# Swapping side chains on a nanobody against a PadR-like regulator

The starting design is a 120-residue nanobody that lies along a helical face of its target, a transcriptional regulator of the PadR-like family. All structures and effects on binding described here are computed, and none has been measured.

Target: MAESRDTQLLKGVLPMLALAALARDETYGYELVTVLRDAGLDDLSTGTLYPVLTRLEREGLLTSRLVASTSGPARKYYRPSEVGRQALADHRAAWAELVAVTARVLDGAPPTPHPTDTTGTTDAPAPAADRGLLR

Starting nanobody: QVQLQESGGGLVQAGGSLRLSCAASGSRYIMGIMGWYRQAPGKQRELVAHSYSTGSTKYADSVKGRFTISRDNAKNTVYLQMNSLKPEDTAVYYCNAMRYGLGFEKYEYWGQGTQVTVSS

Numbering runs sequentially along each chain, without an antibody scheme. The binder's CDR2 loop meets target Glu82, Val83 and Gln86, while CDR1 places Arg28 and Tyr29 near target Glu97. In CDR3, Tyr100 and Leu102 rest on the same helix, and Phe104 reaches a largely hydrophobic patch around target Pro15. Each variant is compared with the baseline, the best design so far.

## Ser53Phe and Thr54Ile

What happens when two small polar residues in CDR2 turn hydrophobic? Predicted stability stays about the same. Both positions keep backbone hydrogen bonds to target Gln86 but give up their other hydrogen bonding to it. Ile54 adds contact with target Arg85 as the pose shifts, so gains and losses may cancel.

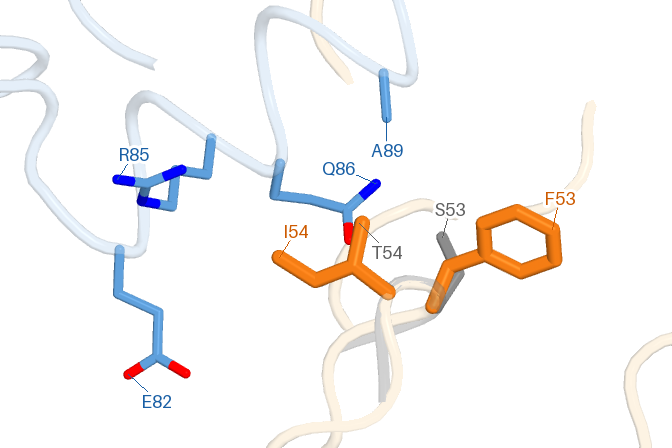
Thr54Ile and Ser53Phe beside target Glu82, Arg85, Gln86 and Ala89, with old side chains in gray, new ones in orange and target residues in blue. Only one of the repeated predictions is pictured each time, with dashes for its possible hydrogen bonds; the discussion ignores those that don't recur across predictions.

## Thr54Leu

How does leucine fare at position 54? It is predicted to stabilize the complex. Threonine's side-chain hydrogen bond to target Gln86 goes, but the backbone bond stays and leucine extends to target Ala89. That small nonpolar surface plausibly suits a longer hydrocarbon side chain. In the shifted pose, binder Phe104 also picks up target Leu56 and Leu88. This variant becomes the baseline.

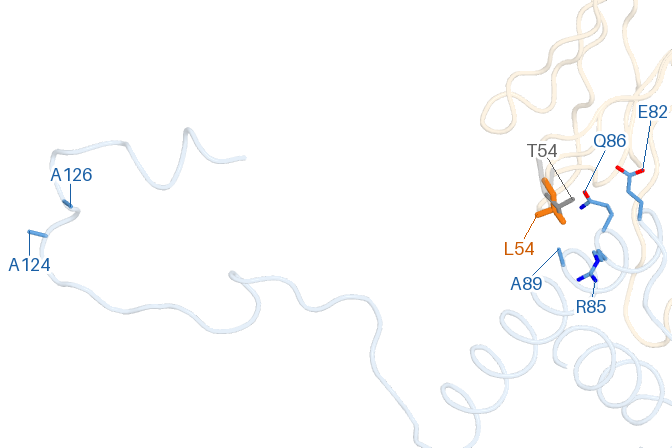
Thr54Leu with target Glu82, Arg85, Gln86 and Ala89.

## Tyr29Phe and Leu54Thr

What if Tyr29 loses its hydroxyl while position 54 returns to threonine? The pair is predicted to destabilize the complex sharply. Tyr29 lay against target Ala93 and Ala94, whereas Phe29 finds no lasting contact. Thr54 only grazes the helix, and binder Gly103 loses hydrogen bonds to target Arg55 and His91 as the pose moves. Either swap could contribute.

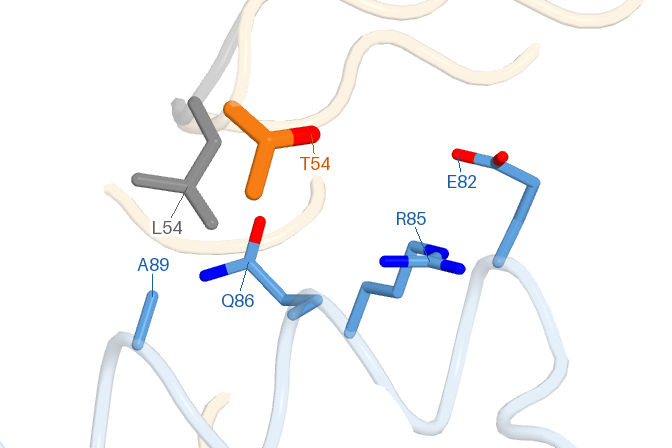
Leu54Thr near target Glu82, Arg85, Gln86 and Ala89, with the old binder laid onto the new pose.

## Arg28Gly and Tyr52Leu

What comes of shrinking a side chain in each of CDR1 and CDR2? The prediction is essentially unchanged. Gly28 cannot make arginine's salt bridge to target Glu97, and binder Leu52 keeps target Glu82 and Gln86 but lets go of Val83. Those lost contacts appear dispensable here, although one swap could be masking the other.

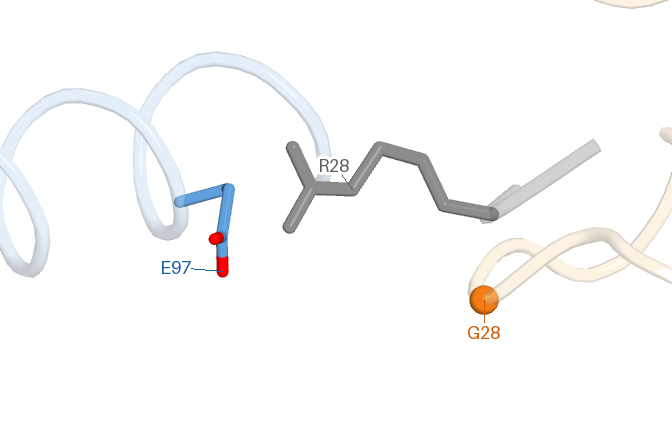
Arg28Gly beside target Glu97.

## Tyr100Val and Leu102Tyr

Can CDR3 take a smaller residue at 100 and a larger one at 102? A large destabilization is predicted, and the binder can no longer be placed reliably. Tyr100 covered target Leu61, Val83 and Ala87, while Leu102 sat against Ala94 and Trp95. Valine may be too short or tyrosine too bulky, but this variant cannot separate them.

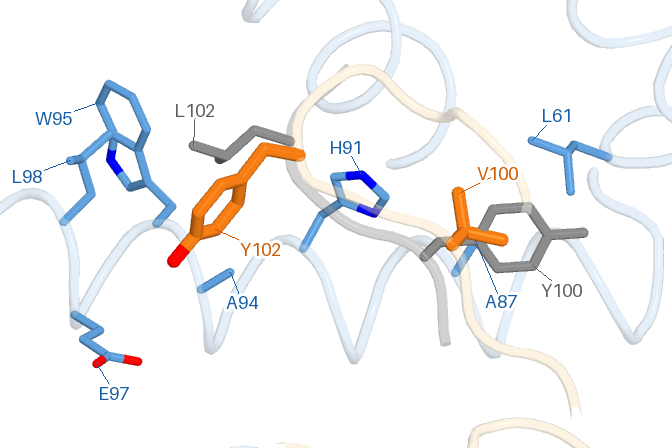
Tyr100Val and Leu102Tyr among target Leu61, Ala87, His91, Ala94 and Trp95.

## Tyr29Phe and Tyr52Phe

Does it matter if both these tyrosines lose their hydroxyls? The double swap is predicted to destabilize the complex severely. Binder Phe52 retains the tyrosine's packing on target Glu82, Val83 and Gln86. Phe29 again leaves Ala93 and Ala94, and the shifted pose breaks binder Arg28's salt bridge to Glu97. The lost contacts cast suspicion on position 29.

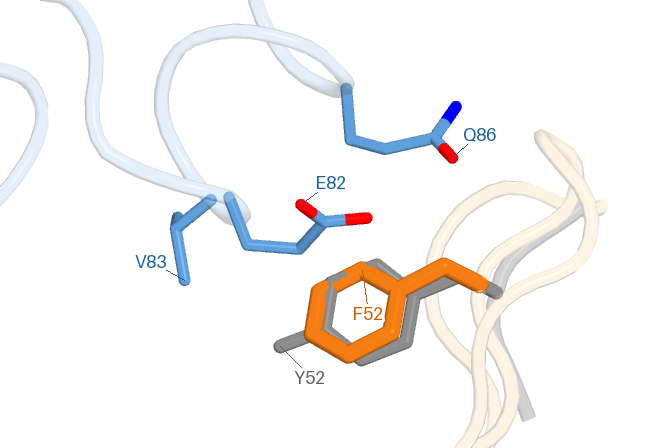
Tyr52Phe against target Glu82, Val83 and Gln86.

## Tyr29Trp and Leu102Gln

How about a bigger ring at 29 and a polar side chain at 102? Predicted stability falls steeply, and no dependable pose emerges. The original residues met a nonpolar stretch formed by target Ala93, Ala94 and Trp95. Tryptophan may not fit there, and glutamine's amide may be costly to bury.

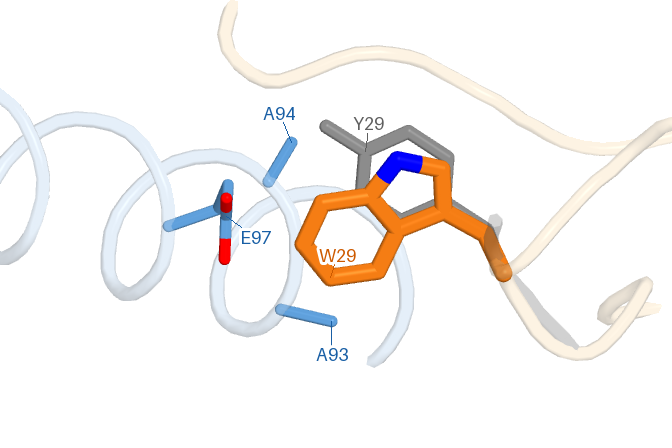
Tyr29Trp by target Ala93, Ala94 and Glu97, with the variant laid onto the earlier pose.

## Gly32Ser

What does adding a small side chain in CDR1 do? It is predicted to destabilize the complex greatly, leaving the pose uncertain. Gly32 merely brushes target Gln86 and Asp90, so its contacts explain little. Glycine may allow a close approach or a loop shape that serine disfavors.

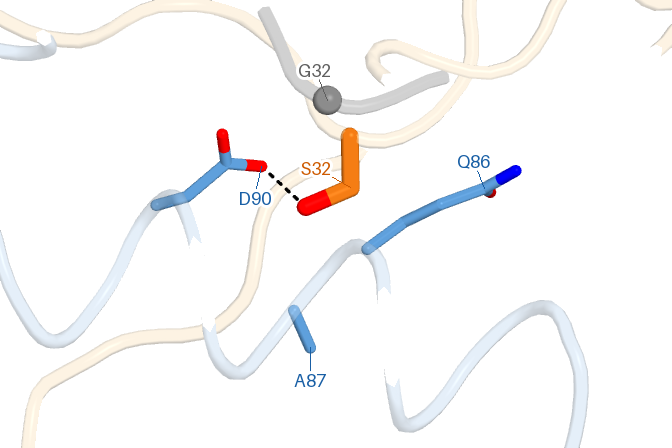
Gly32Ser near target Gln86, Ala87 and Asp90.

## Arg99Ser

Can serine replace this CDR3 arginine? The computed result is a much less stable complex. Both residues make only marginal contact with target Asp90, but the pose moves and binder Phe104 loses target Leu56. Arginine might support the loop or complement the nearby negative charge, though the contacts do not settle this.

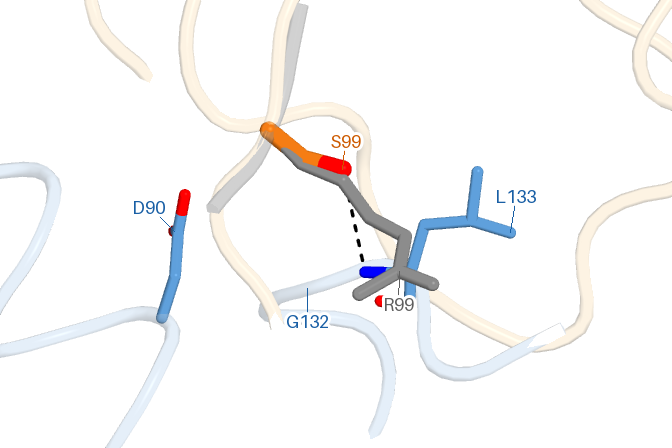
Arg99Ser near target Asp90, Gly132 and Leu133, with the old binder laid onto the new pose.

## Arg28Lys and Glu105Ile

What follows from lysine at 28 and isoleucine at 105? Together they are predicted to stabilize the complex. Lys28 preserves the salt bridge to target Glu97 and, in a shifted pose, adds a backbone hydrogen bond to Leu134 near the target's C-terminus. Position 105 has no consistent target contact before or after, so any effect there is probably indirect. Both swaps join the baseline.

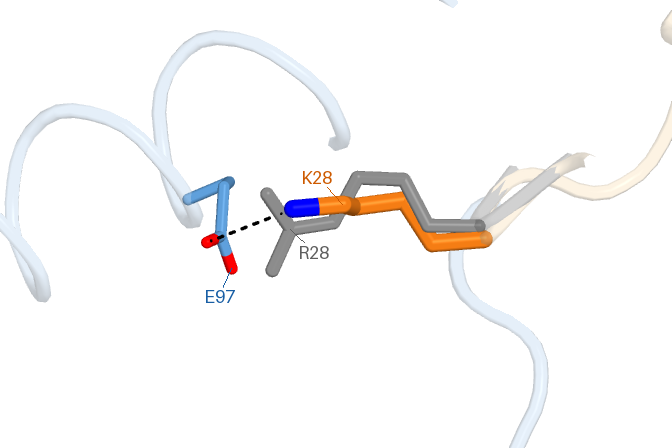
Arg28Lys beside target Glu97, with the old binder laid onto the new pose.

## Tyr29Ile

Will an aliphatic side chain serve at position 29? This swap is predicted to destabilize the complex. Tyr29 now touches target Ala93, Ala94, Glu97 and Leu133, and isoleucine holds none of them. Neighboring Lys28 also loses its salt bridge. Since phenylalanine lost contact too, the site seems to need tyrosine's particular shape and hydroxyl beyond mere hydrophobicity.

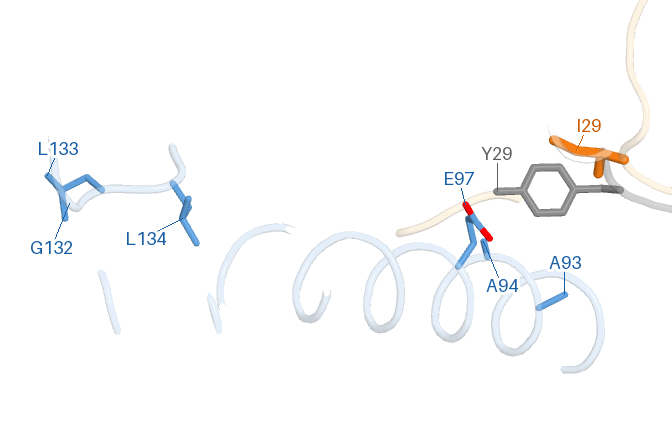
Tyr29Ile among target Ala93, Ala94, Glu97 and Leu133.

## Gly32Ser and Tyr52Phe

How do these swaps behave together on the current baseline? They are predicted to destabilize the complex heavily. Ser32 gains packing on target Gln86 and a hydrogen bond to Asp90, and Phe52 keeps the tyrosine's contacts. However, the pose shifts and binder Tyr29 comes away from Ala93 and Ala94. The new hydrogen bond may come at the price of displacing CDR1.

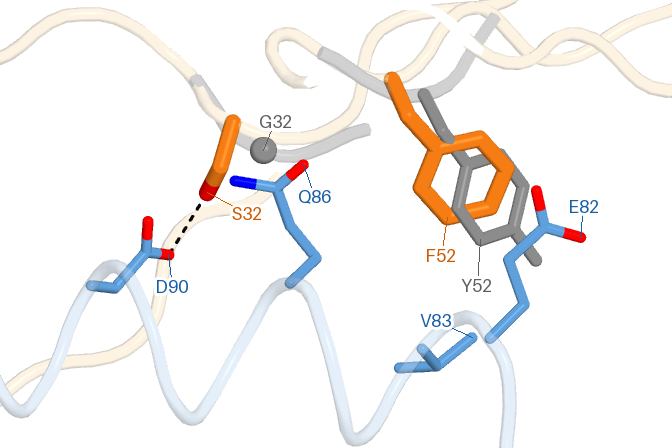
Tyr52Phe and Gly32Ser with target Glu82, Val83, Gln86 and Asp90.

## Tyr52Phe

What does this swap do alone? It leaves predicted stability about level. The ring still lies against target Glu82, Val83 and Gln86, so the hydroxyl appears unnecessary. That points to Gly32Ser, and probably Tyr29Phe, as the damaging partners in the earlier pairs.

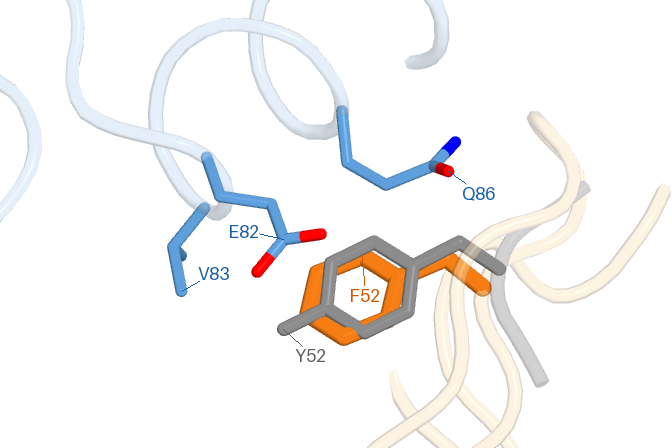
Tyr52Phe with target Glu82, Val83 and Gln86.

## Ser56Asn

Does an amide in place of this CDR2 hydroxyl make a difference? Hardly any, according to the prediction. Binder Ser56 hydrogen-bonds to target Glu82, while asparagine only skims it. The bond may be worth little because water competes for such polar partners.

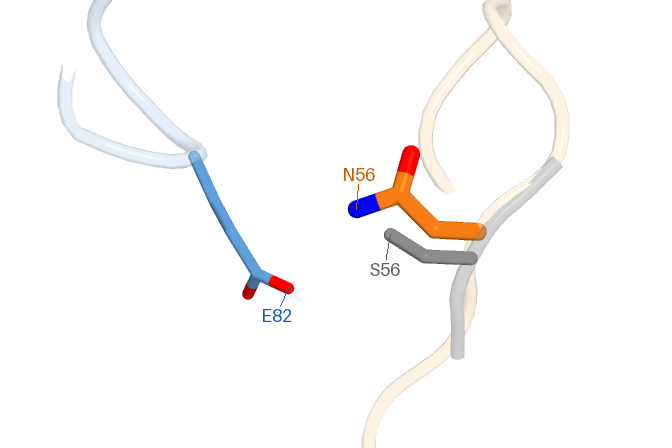
Ser56Asn beside target Glu82.

## Lys58Asp and Met98Arg

What if one charge is reversed in CDR2 and another added in CDR3? The combination is predicted to stabilize the complex. The local contacts do not explain why: Asp58 replaces a salt bridge to target Glu82 with a nearby like charge, and binder Arg98, like the methionine, scarcely reaches target Asp90.

Elsewhere, binder Arg99 settles against Asp90, Gly101 takes over from Gly103 in bonding to target His91, and Phe104 loses Met16 and Leu19. Extra positive charge near Asp90 might help, but neither swap is tested alone. Both enter the baseline.

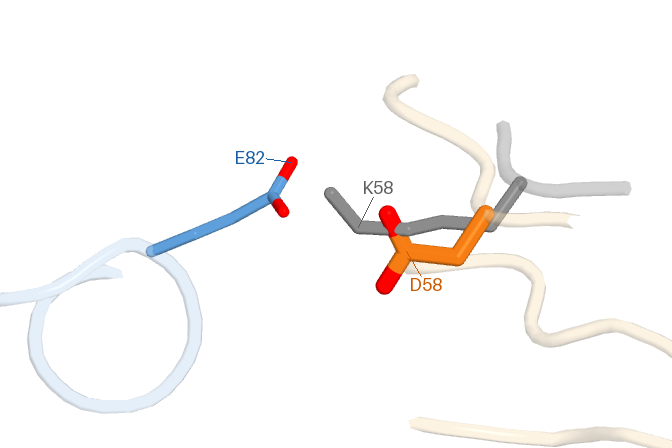
Lys58Asp beside target Glu82.

## Ser27Gly and Leu102Ile

What results from trimming position 27 and moving the branch in side chain 102? The complex is predicted to be destabilized. Ile102 keeps leucine's contacts with target His91, Ala94 and Trp95, while Gly27 loses serine's faint touch on Leu134. As the pose shifts, binder Lys28 and Ile30 lose their backbone bonds to target Leu134 and Gly132. A more flexible CDR1 could be responsible, though Ile102 cannot be cleared.

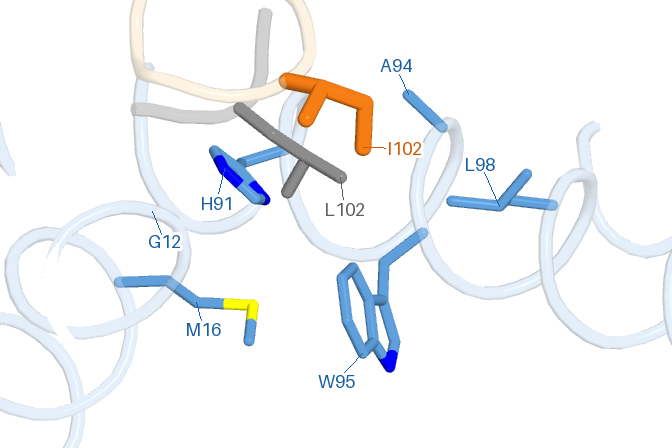
Leu102Ile among target His91, Ala94, Trp95 and Leu98.

## What the target wants

The best design carries Arg28Lys, Thr54Leu, Lys58Asp, Met98Arg and Glu105Ile. It is predicted to form a far more stable complex than the starting nanobody, with a confidently modelled interface.

Final nanobody: QVQLQESGGGLVQAGGSLRLSCAASGSKYIMGIMGWYRQAPGKQRELVAHSYSLGSTDYADSVKGRFTISRDNAKNTVYLQMNSLKPEDTAVYYCNARRYGLGFIKYEYWGQGTQVTVSS

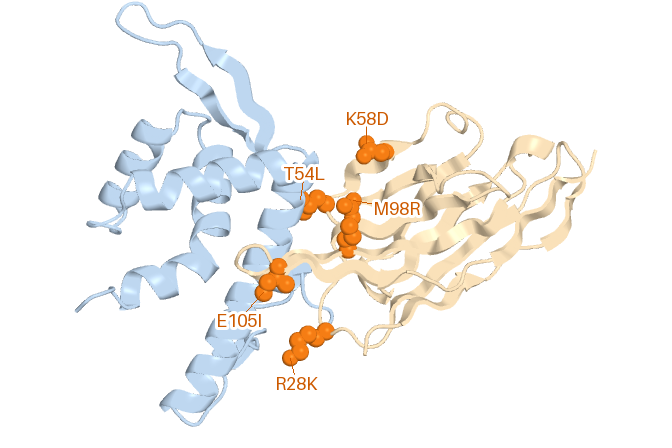
The final complex, with the target in pale blue, the binder in pale orange and side chains that differ from the start as orange spheres.

The predictions favor nonpolar cover along the target helix from Glu82 to Glu97. That means leucine at binder position 54 to reach Ala89, and tyrosine at 29 over Ala93 and Ala94. Binder position 52 takes either tyrosine or phenylalanine. In CDR3, Tyr100, Leu102 and Phe104 supply hydrophobic packing, although the first two were changed only in pairs and the last never.

Backbone hydrogen bonds tie CDR2 to target Gln86 and CDR1 to Gly132 and Leu134. Side-chain bonds to Glu82 and Glu97 look more negotiable, since they can be lost without a net predicted penalty. The swaps to avoid are those that replace binder Tyr29, Gly32 or Arg99, even though the last two made little direct contact when tested.